The binder, an antibody Fv, covers a largely helical surface, rich in aromatic and aliphatic side chains and flanked by loops, on a peptidoglycan binding-like domain-containing protein from Bacillales. All structures and binding effects described here come from computational prediction, not laboratory measurement.

Target: MVVNNGGNLSIAYFIAYLNLIIQAKQCSVICAQQYMLEKFFKGNPNHFGPVTYQSFIQATGVINK

Starting binder: VH: QVQLVQSGAEVKKPGSSVKVSCKASGGAFFFDPDSWVRQAPGQGLEWMGWILPVLDLPNYAQKFQGRVIITADESSNTAYMELNSLKSEDTAVYYCAKGGGGGHDDDVTYLFGPLRIWGQGTMVTVSS VL: DIVLTQTPLSLPVSLGDQASISCRSSQSAPKSNALGERHWYLQKPGQSPKLLIYKVSERFSGVPDRFSGSGSGTDFTLKISRVEAEDLGVYFCSQTTNNLKVTFGAGTKLELK

A model of the two together, with the target as the first chain:
Amino acid sequence: MVVNNGGNLSIAYFIAYLNLIIQAKQCSVICAQQYMLEKFFKGNPNHFGPVTYQSFIQATGVINK
Amino acid sequence: QVQLVQSGAEVKKPGSSVKVSCKASGGAFFFDPDSWVRQAPGQGLEWMGWILPVLDLPNYAQKFQGRVIITADESSNTAYMELNSLKSEDTAVYYCAKGGGGGHDDDVTYLFGPLRIWGQGTMVTVSS
Amino acid sequence: DIVLTQTPLSLPVSLGDQASISCRSSQSAPKSNALGERHWYLQKPGQSPKLLIYKVSERFSGVPDRFSGSGSGTDFTLKISRVEAEDLGVYFCSQTTNNLKVTFGAGTKLELK
Repeated sequence: MVVNNGGNLSIAYFIAYLNLIIQAKQCSVICAQQYMLEKFFKGNPNHFGPVTYQSFIQATGVINK
Repeated sequence: QVQLVQSGAEVKKPGSSVKVSCKASGGAFFFDPDSWVRQAPGQGLEWMGWILPVLDLPNYAQKFQGRVIITADESSNTAYMELNSLKSEDTAVYYCAKGGGGGHDDDVTYLFGPLRIWGQGTMVTVSS
Repeated sequence: DIVLTQTPLSLPVSLGDQASISCRSSQSAPKSNALGERHWYLQKPGQSPKLLIYKVSERFSGVPDRFSGSGSGTDFTLKISRVEAEDLGVYFCSQTTNNLKVTFGAGTKLELK
């Protein structure tokens, strides 16, 4: 039984959310990254555990390149 | 399975505002966008906007920008749509609908996906 | 801005007929692969709309296999191989775009002759 509590979210998931924020707020990648940390992660990188945060960090690397 | 239950019908005067609620039960509220779609009598479907509760991030159709406010309350699993400066042409059934699917290994389809689950609709009548 | 043009707007049929409804998007090909998602909804009288087909051709849970979707480029089509009484109502095509907006076609009323 799998309950999605956000502990195993993918790189592709975060690329989609970052692009969503960039488009909806018309802001930079850095702005979108900060918005994710504040709203999604509630100011705590470990809010959903280290796997999800690592995926987020990798996604930001992909978007910057 | 997720169900969406909307607040009851409203009769409003021109110039006033209405706020319709949409409570999700039996499933996840947090990761899936909540869209608002209206249907005037005898007319088609008109998308008004959505909110993504996990980000507290709304997105509005151009036509409604400035008149609509869509919000979400994570603690109660409830989304709200407020429409201001009502006119007679705002008479319609207002639906909330959930997109997404909470996927974790699919692409952006879950963010932009189909409206899978619809509320029962809320009739708003604007008359003098 | 995307416009979806549905044809026909009214489709009178007899039970057992094959029905075909078309939707044309104002966006020209090639359009974004994931963000050009195209769907079909059915609204029966007095009911909320219900999802039938998503991603052009995928049937939603519980949708009979007499419904099929196809399309490419700017055009997508819904077909019903044998119309039943429960299929009557208004069909809407829909598209979600890159800027995360949702658009509906004007609707096609499937009704008895």

H: and L: mark the binder's heavy and light chains, each numbered sequentially; unprefixed residues belong to the target. Each trial modifies the current lead, initially the starting binder.

## Trial 1

Problem: Is H:L52V/H:V54I deleterious to binding?

Solution: No, it is predicted to be advantageous, and becomes the current lead. In CDR-H2, H:Val52 keeps leucine's contact with Tyr17. The longer H:Ile54 retains Phe40 and trades Tyr17 for Phe48, plausibly fitting this aromatic pair better. Backbone hydrogen bonds also form from H:Phe31 to Tyr13 and H:Gly103 to Ser10.

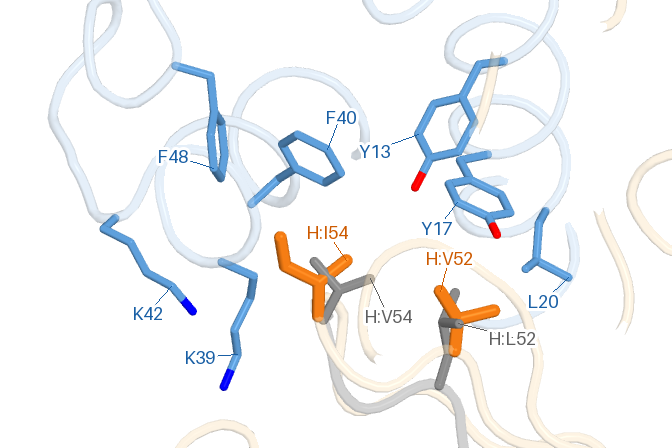
H:L52V/H:V54I near Tyr17, Phe40 and Phe48, with old side chains gray, new ones orange and target residues blue. In every panel, a dashed line is a polar contact in that particular model; some don't hold up in repeat predictions, and the text doesn't count them.

## Trial 2

Problem: Is H:G103S/H:D106S/H:V108D harmful or helpful?

Solution: Helpful, according to the prediction, and all three changes carry forward. In CDR-H3, H:Ser103 loses glycine's hydrogen bonds to Ser10, H:Asp108 loses valine's packing against Ala16, and H:Ser106 grazes Ser10 instead of Ala12. The benefit may be indirect: H:His104 now packs against Leu9 and hydrogen-bonds to Ser10 through its backbone.

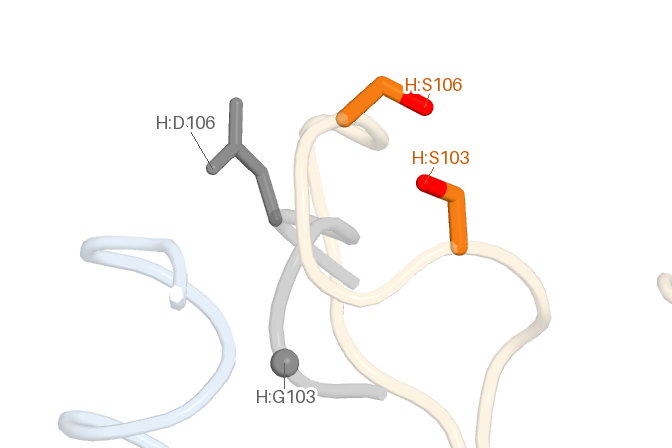
H:G103S/H:D106S, with the old binder overlaid on the new pose and no target residue close enough to draw.

## Trial 3

Problem: For H:D32N/H:P33Q/H:I54V, which way does binding move?

Solution: Downward: predicted binding deteriorates. H:Val54 exchanges Phe48 for Tyr17 again, while CDR-H1 positions 32 and 33 make little contact before or after. The binder shifts, and H:His104 leaves Leu9. Shortening the isoleucine or removing proline's rigidity could be responsible.

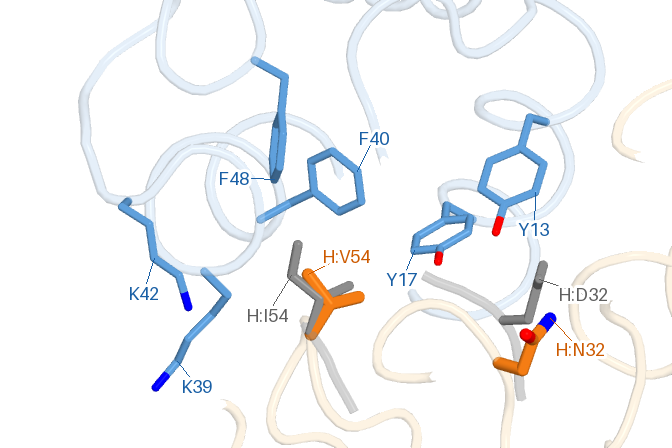
H:D32N/H:I54V near Tyr13, Tyr17, Phe40 and Phe48.

## Trial 4

Problem: Imagine the current lead with H:F31A/H:L55N/H:Y110F. How would its affinity compare?

Solution: Much lower affinity is predicted. H:Phe31 nestles among Asn5, Gly6, Leu9, Tyr13, Phe40 and Phe48; alanine packs only against Phe40. Polar H:Asn55 hydrogen-bonds to Tyr17 but abandons leucine's contacts with Ile21, Met36 and Phe40. H:Tyr110 lies along the helix from Ala12 to Tyr17 and hydrogen-bonds to Tyr17, whereas phenylalanine makes no lasting contact in the shifted pose. Any of these losses could matter.

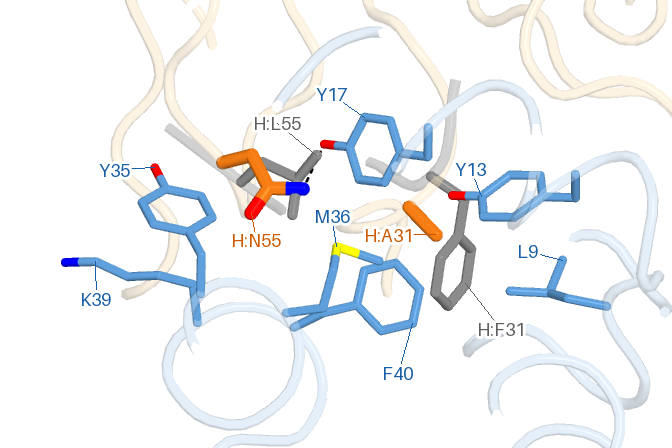
H:F31A/H:L55N among Leu9, Tyr13, Tyr17, Tyr35 and Phe40.

## Trial 5

Problem: True or false: H:A28W/H:H104W would boost affinity.

Solution: False; predicted affinity stays level, so the current lead stands. H:Trp28 touches Val3 just as alanine does. H:Trp104 keeps Leu9 and Tyr13 and reaches Val3 and Asn8, but loses Asn4 and the Ser10 hydrogen bonds, so gains and losses may cancel.

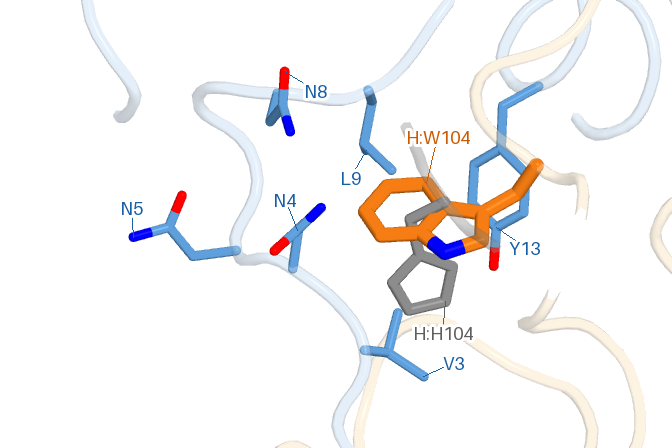
H:H104W near Asn8, Leu9 and Tyr13, with the old binder overlaid on the new pose.

## Trial 6

Problem: If we make H:F31S/H:I54D/H:Y110F, do we lose affinity?

Solution: Yes, predicted affinity falls sharply. The variant cannot be placed reliably, so its contacts are unknown. Small polar serine and charged aspartate replace two side chains that pack against Phe40 and Phe48, probably a poor match for those rings. Position 110 also loses the hydroxyl available to Tyr17.

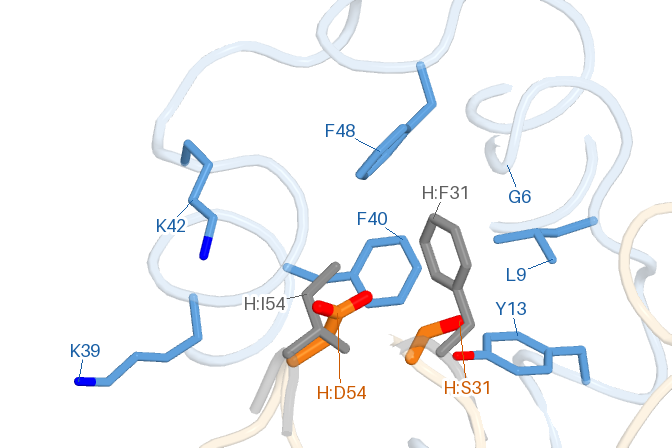
H:F31S/H:I54D, laid onto the current lead's pose near Tyr13, Phe40 and Phe48.

## Trial 7

Problem: Is H:G26V/H:L57Y deleterious to binding?

Solution: Yes, strongly so in the prediction. H:Leu57 rests on Leu20, Ile21 and Ala24; tyrosine hydrogen-bonds to Gln23 but loses Ile21. H:Val26 gives up glycine's faint contact with Val3. The binder moves, pulling H:Phe31 off Gly6, Leu9 and Tyr13. Either the bulkier ring or a less flexible CDR-H1 might cause this.

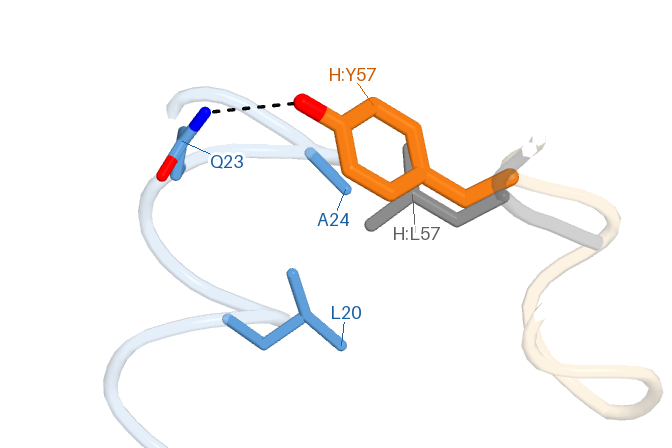
H:L57Y near Leu20, Gln23 and Ala24, with the old binder overlaid on the new pose.

## Trial 8

Problem: Is H:L55R/H:Y110K harmful or helpful?

Solution: Very harmful, by prediction. H:Arg55 leaves leucine's hydrophobic site and merely brushes Ala24, Lys25 and Tyr35, while H:Lys110 loses tyrosine's hold on the helix. These largely nonpolar sites seem ill suited to charge. As the binder shifts, H:Phe29 takes over Leu9 from H:Phe31.

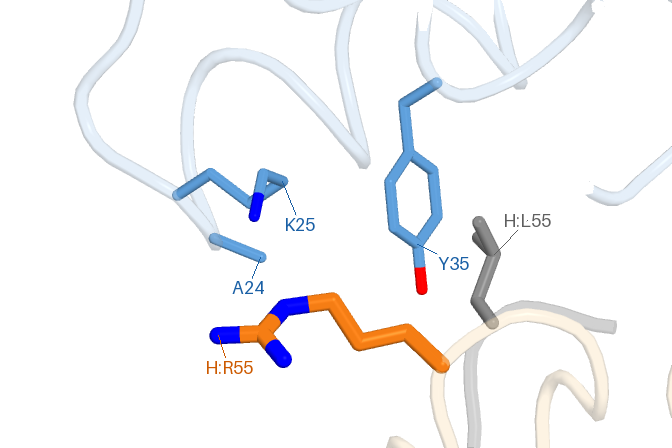
H:L55R near Ala24, Lys25 and Tyr35, with the old binder overlaid on the new pose.

## Trial 9

Problem: For H:L57V/H:D105H, indicate the direction of any effect on binding.

Solution: Downward: modelled binding weakens. H:Val57 keeps only Ala24, perhaps being too short to span Leu20 and Ile21 as well. H:His105 meets Val51 instead of aspartate's partner, Asn8. The pose moves, and H:Phe31 loses Gly6 and Leu9 to H:Phe29.

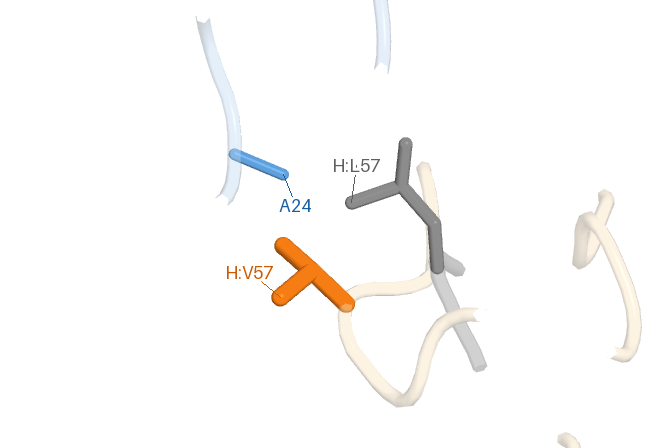
H:L57V beside Ala24, with the old binder overlaid on the new pose.

## Trial 10

Problem: Imagine a binder differing from the current lead only by H:D105F/H:S106Y. How would its affinity compare?

Solution: Lower affinity is expected. Position 105 moves from Asn8 to Asn5, and H:Tyr106 packs against and hydrogen-bonds to Asn8, where serine only grazes Ser10. However, H:His104 loses Leu9 and its backbone-to-backbone bond with Ser10. Two large rings may distort this CDR-H3 stretch.

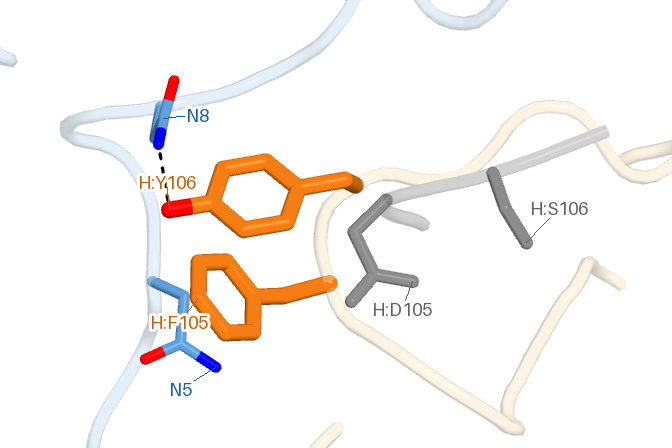
H:D105F/H:S106Y near Asn5 and Asn8, with the old binder overlaid on the new pose.

## Trial 11

Problem: True or false: H:V52T/H:L55I would boost affinity.

Solution: False; computed affinity goes down. H:Thr52 keeps Tyr17 and adds Leu20. In a shifted pose, H:Ile55 touches Leu20 and Ile21 but loses Tyr17, Tyr35, Met36 and Phe40. Isoleucine is as greasy as leucine but branches nearer the backbone, which suggests that shape matters here, though threonine's polarity may contribute.

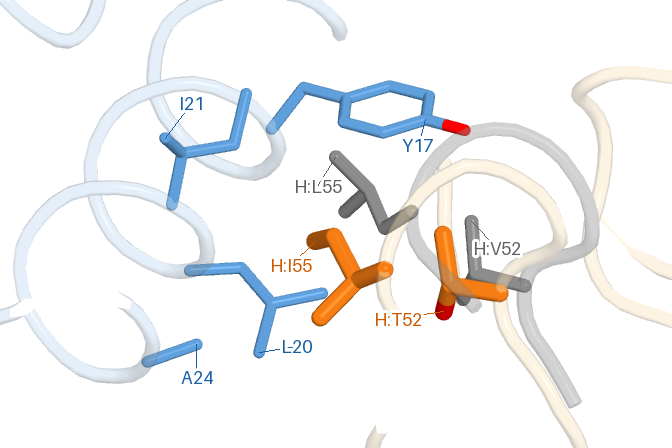
H:V52T/H:L55I near Tyr17, Leu20 and Ile21, with the old binder overlaid on the new pose.

## Trial 12

Problem: If we make H:D32W/H:S106H, do we lose affinity?

Solution: No, predicted affinity is kept, though the current lead stays. H:Trp32 packs against Tyr13, which aspartate only skims, while H:His106 loses serine's light touch on Ser10. The new aromatic contact may be offset by H:His104 releasing Leu9 and Ser10.

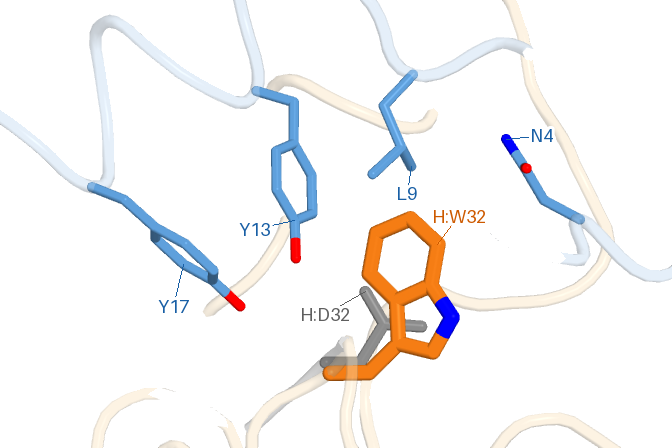
H:D32W near Leu9, Tyr13 and Tyr17.

## Trial 13

Problem: Is H:H104Y/H:D105T deleterious to binding?

Solution: No, it is predicted to be neutral, and is not carried forward. H:Tyr104 loses Asn4 but preserves Leu9, Tyr13 and the Ser10 bonds, which use the backbone and need no particular side chain. H:Thr105 meets Asn8 as aspartate does.

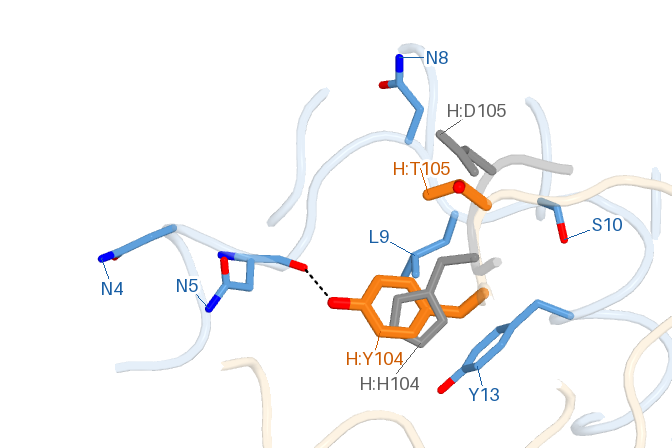
H:H104Y/H:D105T near Asn8, Leu9, Ser10 and Tyr13.

## Trial 14

Problem: Is H:L57F/H:F112Y harmful or helpful?

Solution: Harmful, the prediction indicates. H:Phe57 retains Ala24 but loses Leu20 and Ile21, and the pose shifts. H:Phe112 lies against Ala16, Tyr17 and Leu20, whereas tyrosine holds none of them, possibly because its hydroxyl fits poorly on that hydrophobic face.

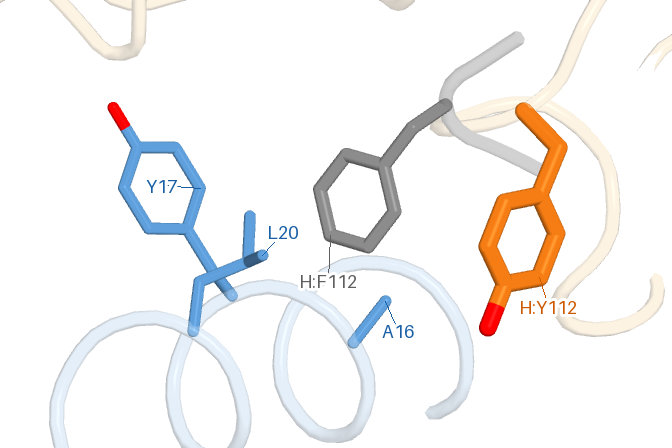
H:F112Y near Ala16, Tyr17 and Leu20.

## Trial 15

Problem: For H:A28P/H:I54N/H:Y110E, which way does binding move?

Solution: Steeply downward, as modelled. H:Pro28 touches Val2 instead of Val3. H:Asn54 loses Phe48 and only skims Phe40, and H:Glu110 leaves the helix as the binder shifts. Polar and charged groups probably cannot replace the packing of isoleucine and tyrosine.

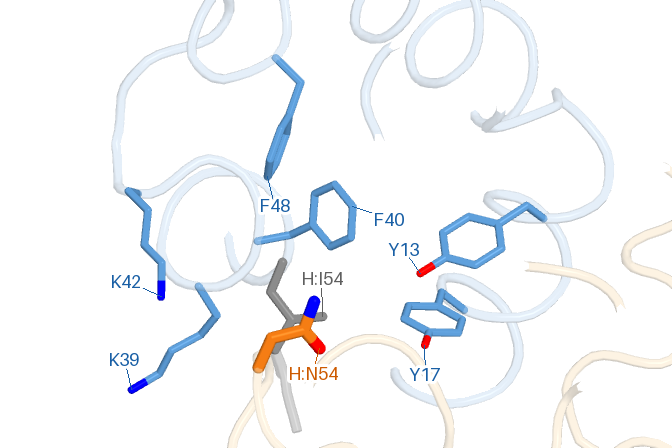
H:I54N near Tyr17, Lys39, Phe40 and Phe48.

## Trial 16

Problem: Imagine the current lead with H:L55W/L:N98T. How would its affinity compare?

Solution: Far lower affinity is predicted. H:Trp55 rests on Leu20 and Ile21, losing Tyr17, Tyr35, Met36 and Phe40, and the displaced binder loses H:Ile54's contact with Phe48. In CDR-L3, position 98 just grazes Gln23 either way, so an oversized tryptophan is the likelier cause.

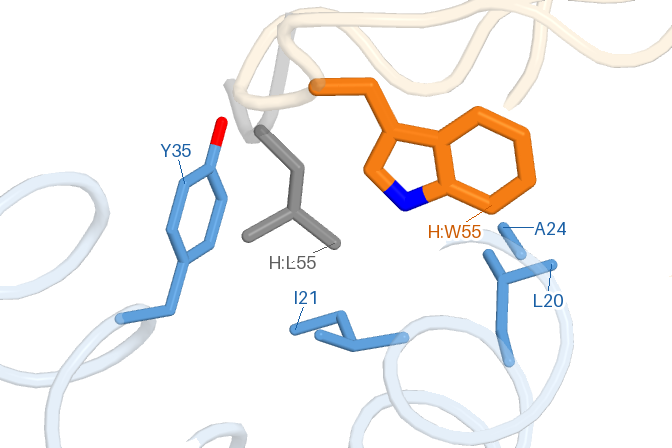
H:L55W near Leu20, Ile21 and Tyr35, with the old binder overlaid on the new pose.

## Trial 17

Problem: True or false: H:H104K/H:G113F would boost affinity.

Solution: True, predicted affinity goes up, and this becomes the current lead. H:Lys104 loses Asn4 but keeps Leu9, Tyr13 and the Ser10 bonds. H:Phe113 brushes Leu20, where glycine has no contact. L:Leu100 gains Gln23 and H:Leu57 trades Leu20 and Ile21 for Lys25, while H:Leu55 loses Met36. These mixed contacts do not clearly explain the improvement.

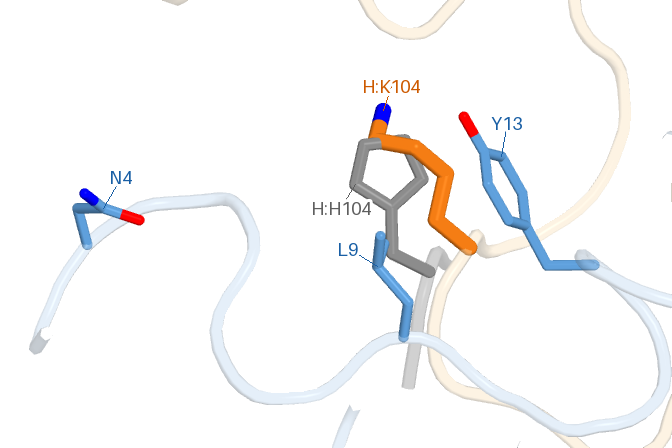
H:H104K near Asn4, Leu9 and Tyr13.

## What the target wants

The best design combines the changes from trials 1, 2 and 17. Its predicted binding is far better than the starting binder's, with moderate confidence in the modelled interface.

Final binder: VH: QVQLVQSGAEVKKPGSSVKVSCKASGGAFFFDPDSWVRQAPGQGLEWMGWIVPILDLPNYAQKFQGRVIITADESSNTAYMELNSLKSEDTAVYYCAKGGGGSKDSDDTYLFFPLRIWGQGTMVTVSS VL: DIVLTQTPLSLPVSLGDQASISCRSSQSAPKSNALGERHWYLQKPGQSPKLLIYKVSERFSGVPDRFSGSGSGTDFTLKISRVEAEDLGVYFCSQTTNNLKVTFGAGTKLELK

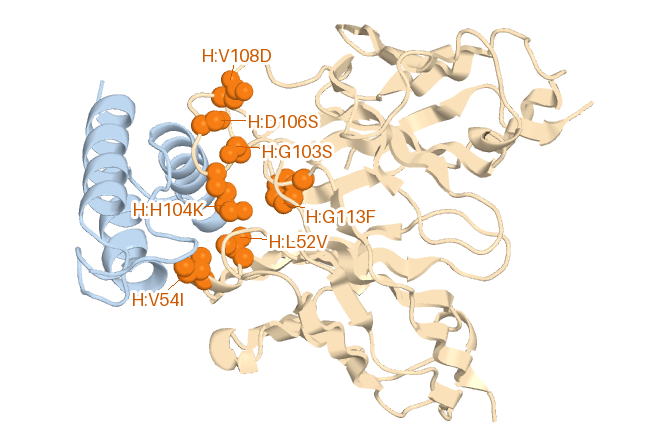
The final complex, target pale blue and binder pale orange, with side chains that differ from the start as orange spheres.

The predictions favor hydrophobic side chains of the right shape, although every trial combines changes, so single-position preferences are inferences. They favor an aromatic H:Phe31 among Leu9, Tyr13, Phe40 and Phe48, with aliphatic H:Val52 on Tyr17, H:Ile54 on Phe40 and Phe48, and H:Leu55 among Tyr17, Ile21, Tyr35 and Phe40. Leucine also fares best at H:57. The rings of H:Tyr110 and H:Phe112 cover the helix from Tyr13 to Leu20, while H:Trp50 and L:Leu100 also meet Leu20.

Polar contacts include a salt bridge from framework H:Glu74 to Lys42 and CDR-H3 backbone bonds to Ser10. Position H:104 accepts histidine, tryptophan, tyrosine or lysine, all able to pack against Leu9 and Tyr13.

The predictions disfavor small residues at H:31, polar or charged ones at H:54 and H:55, replacing H:Tyr110 or H:Phe112, reshaping H:Leu55 or H:Leu57, and paired aromatic rings at H:105 and H:106.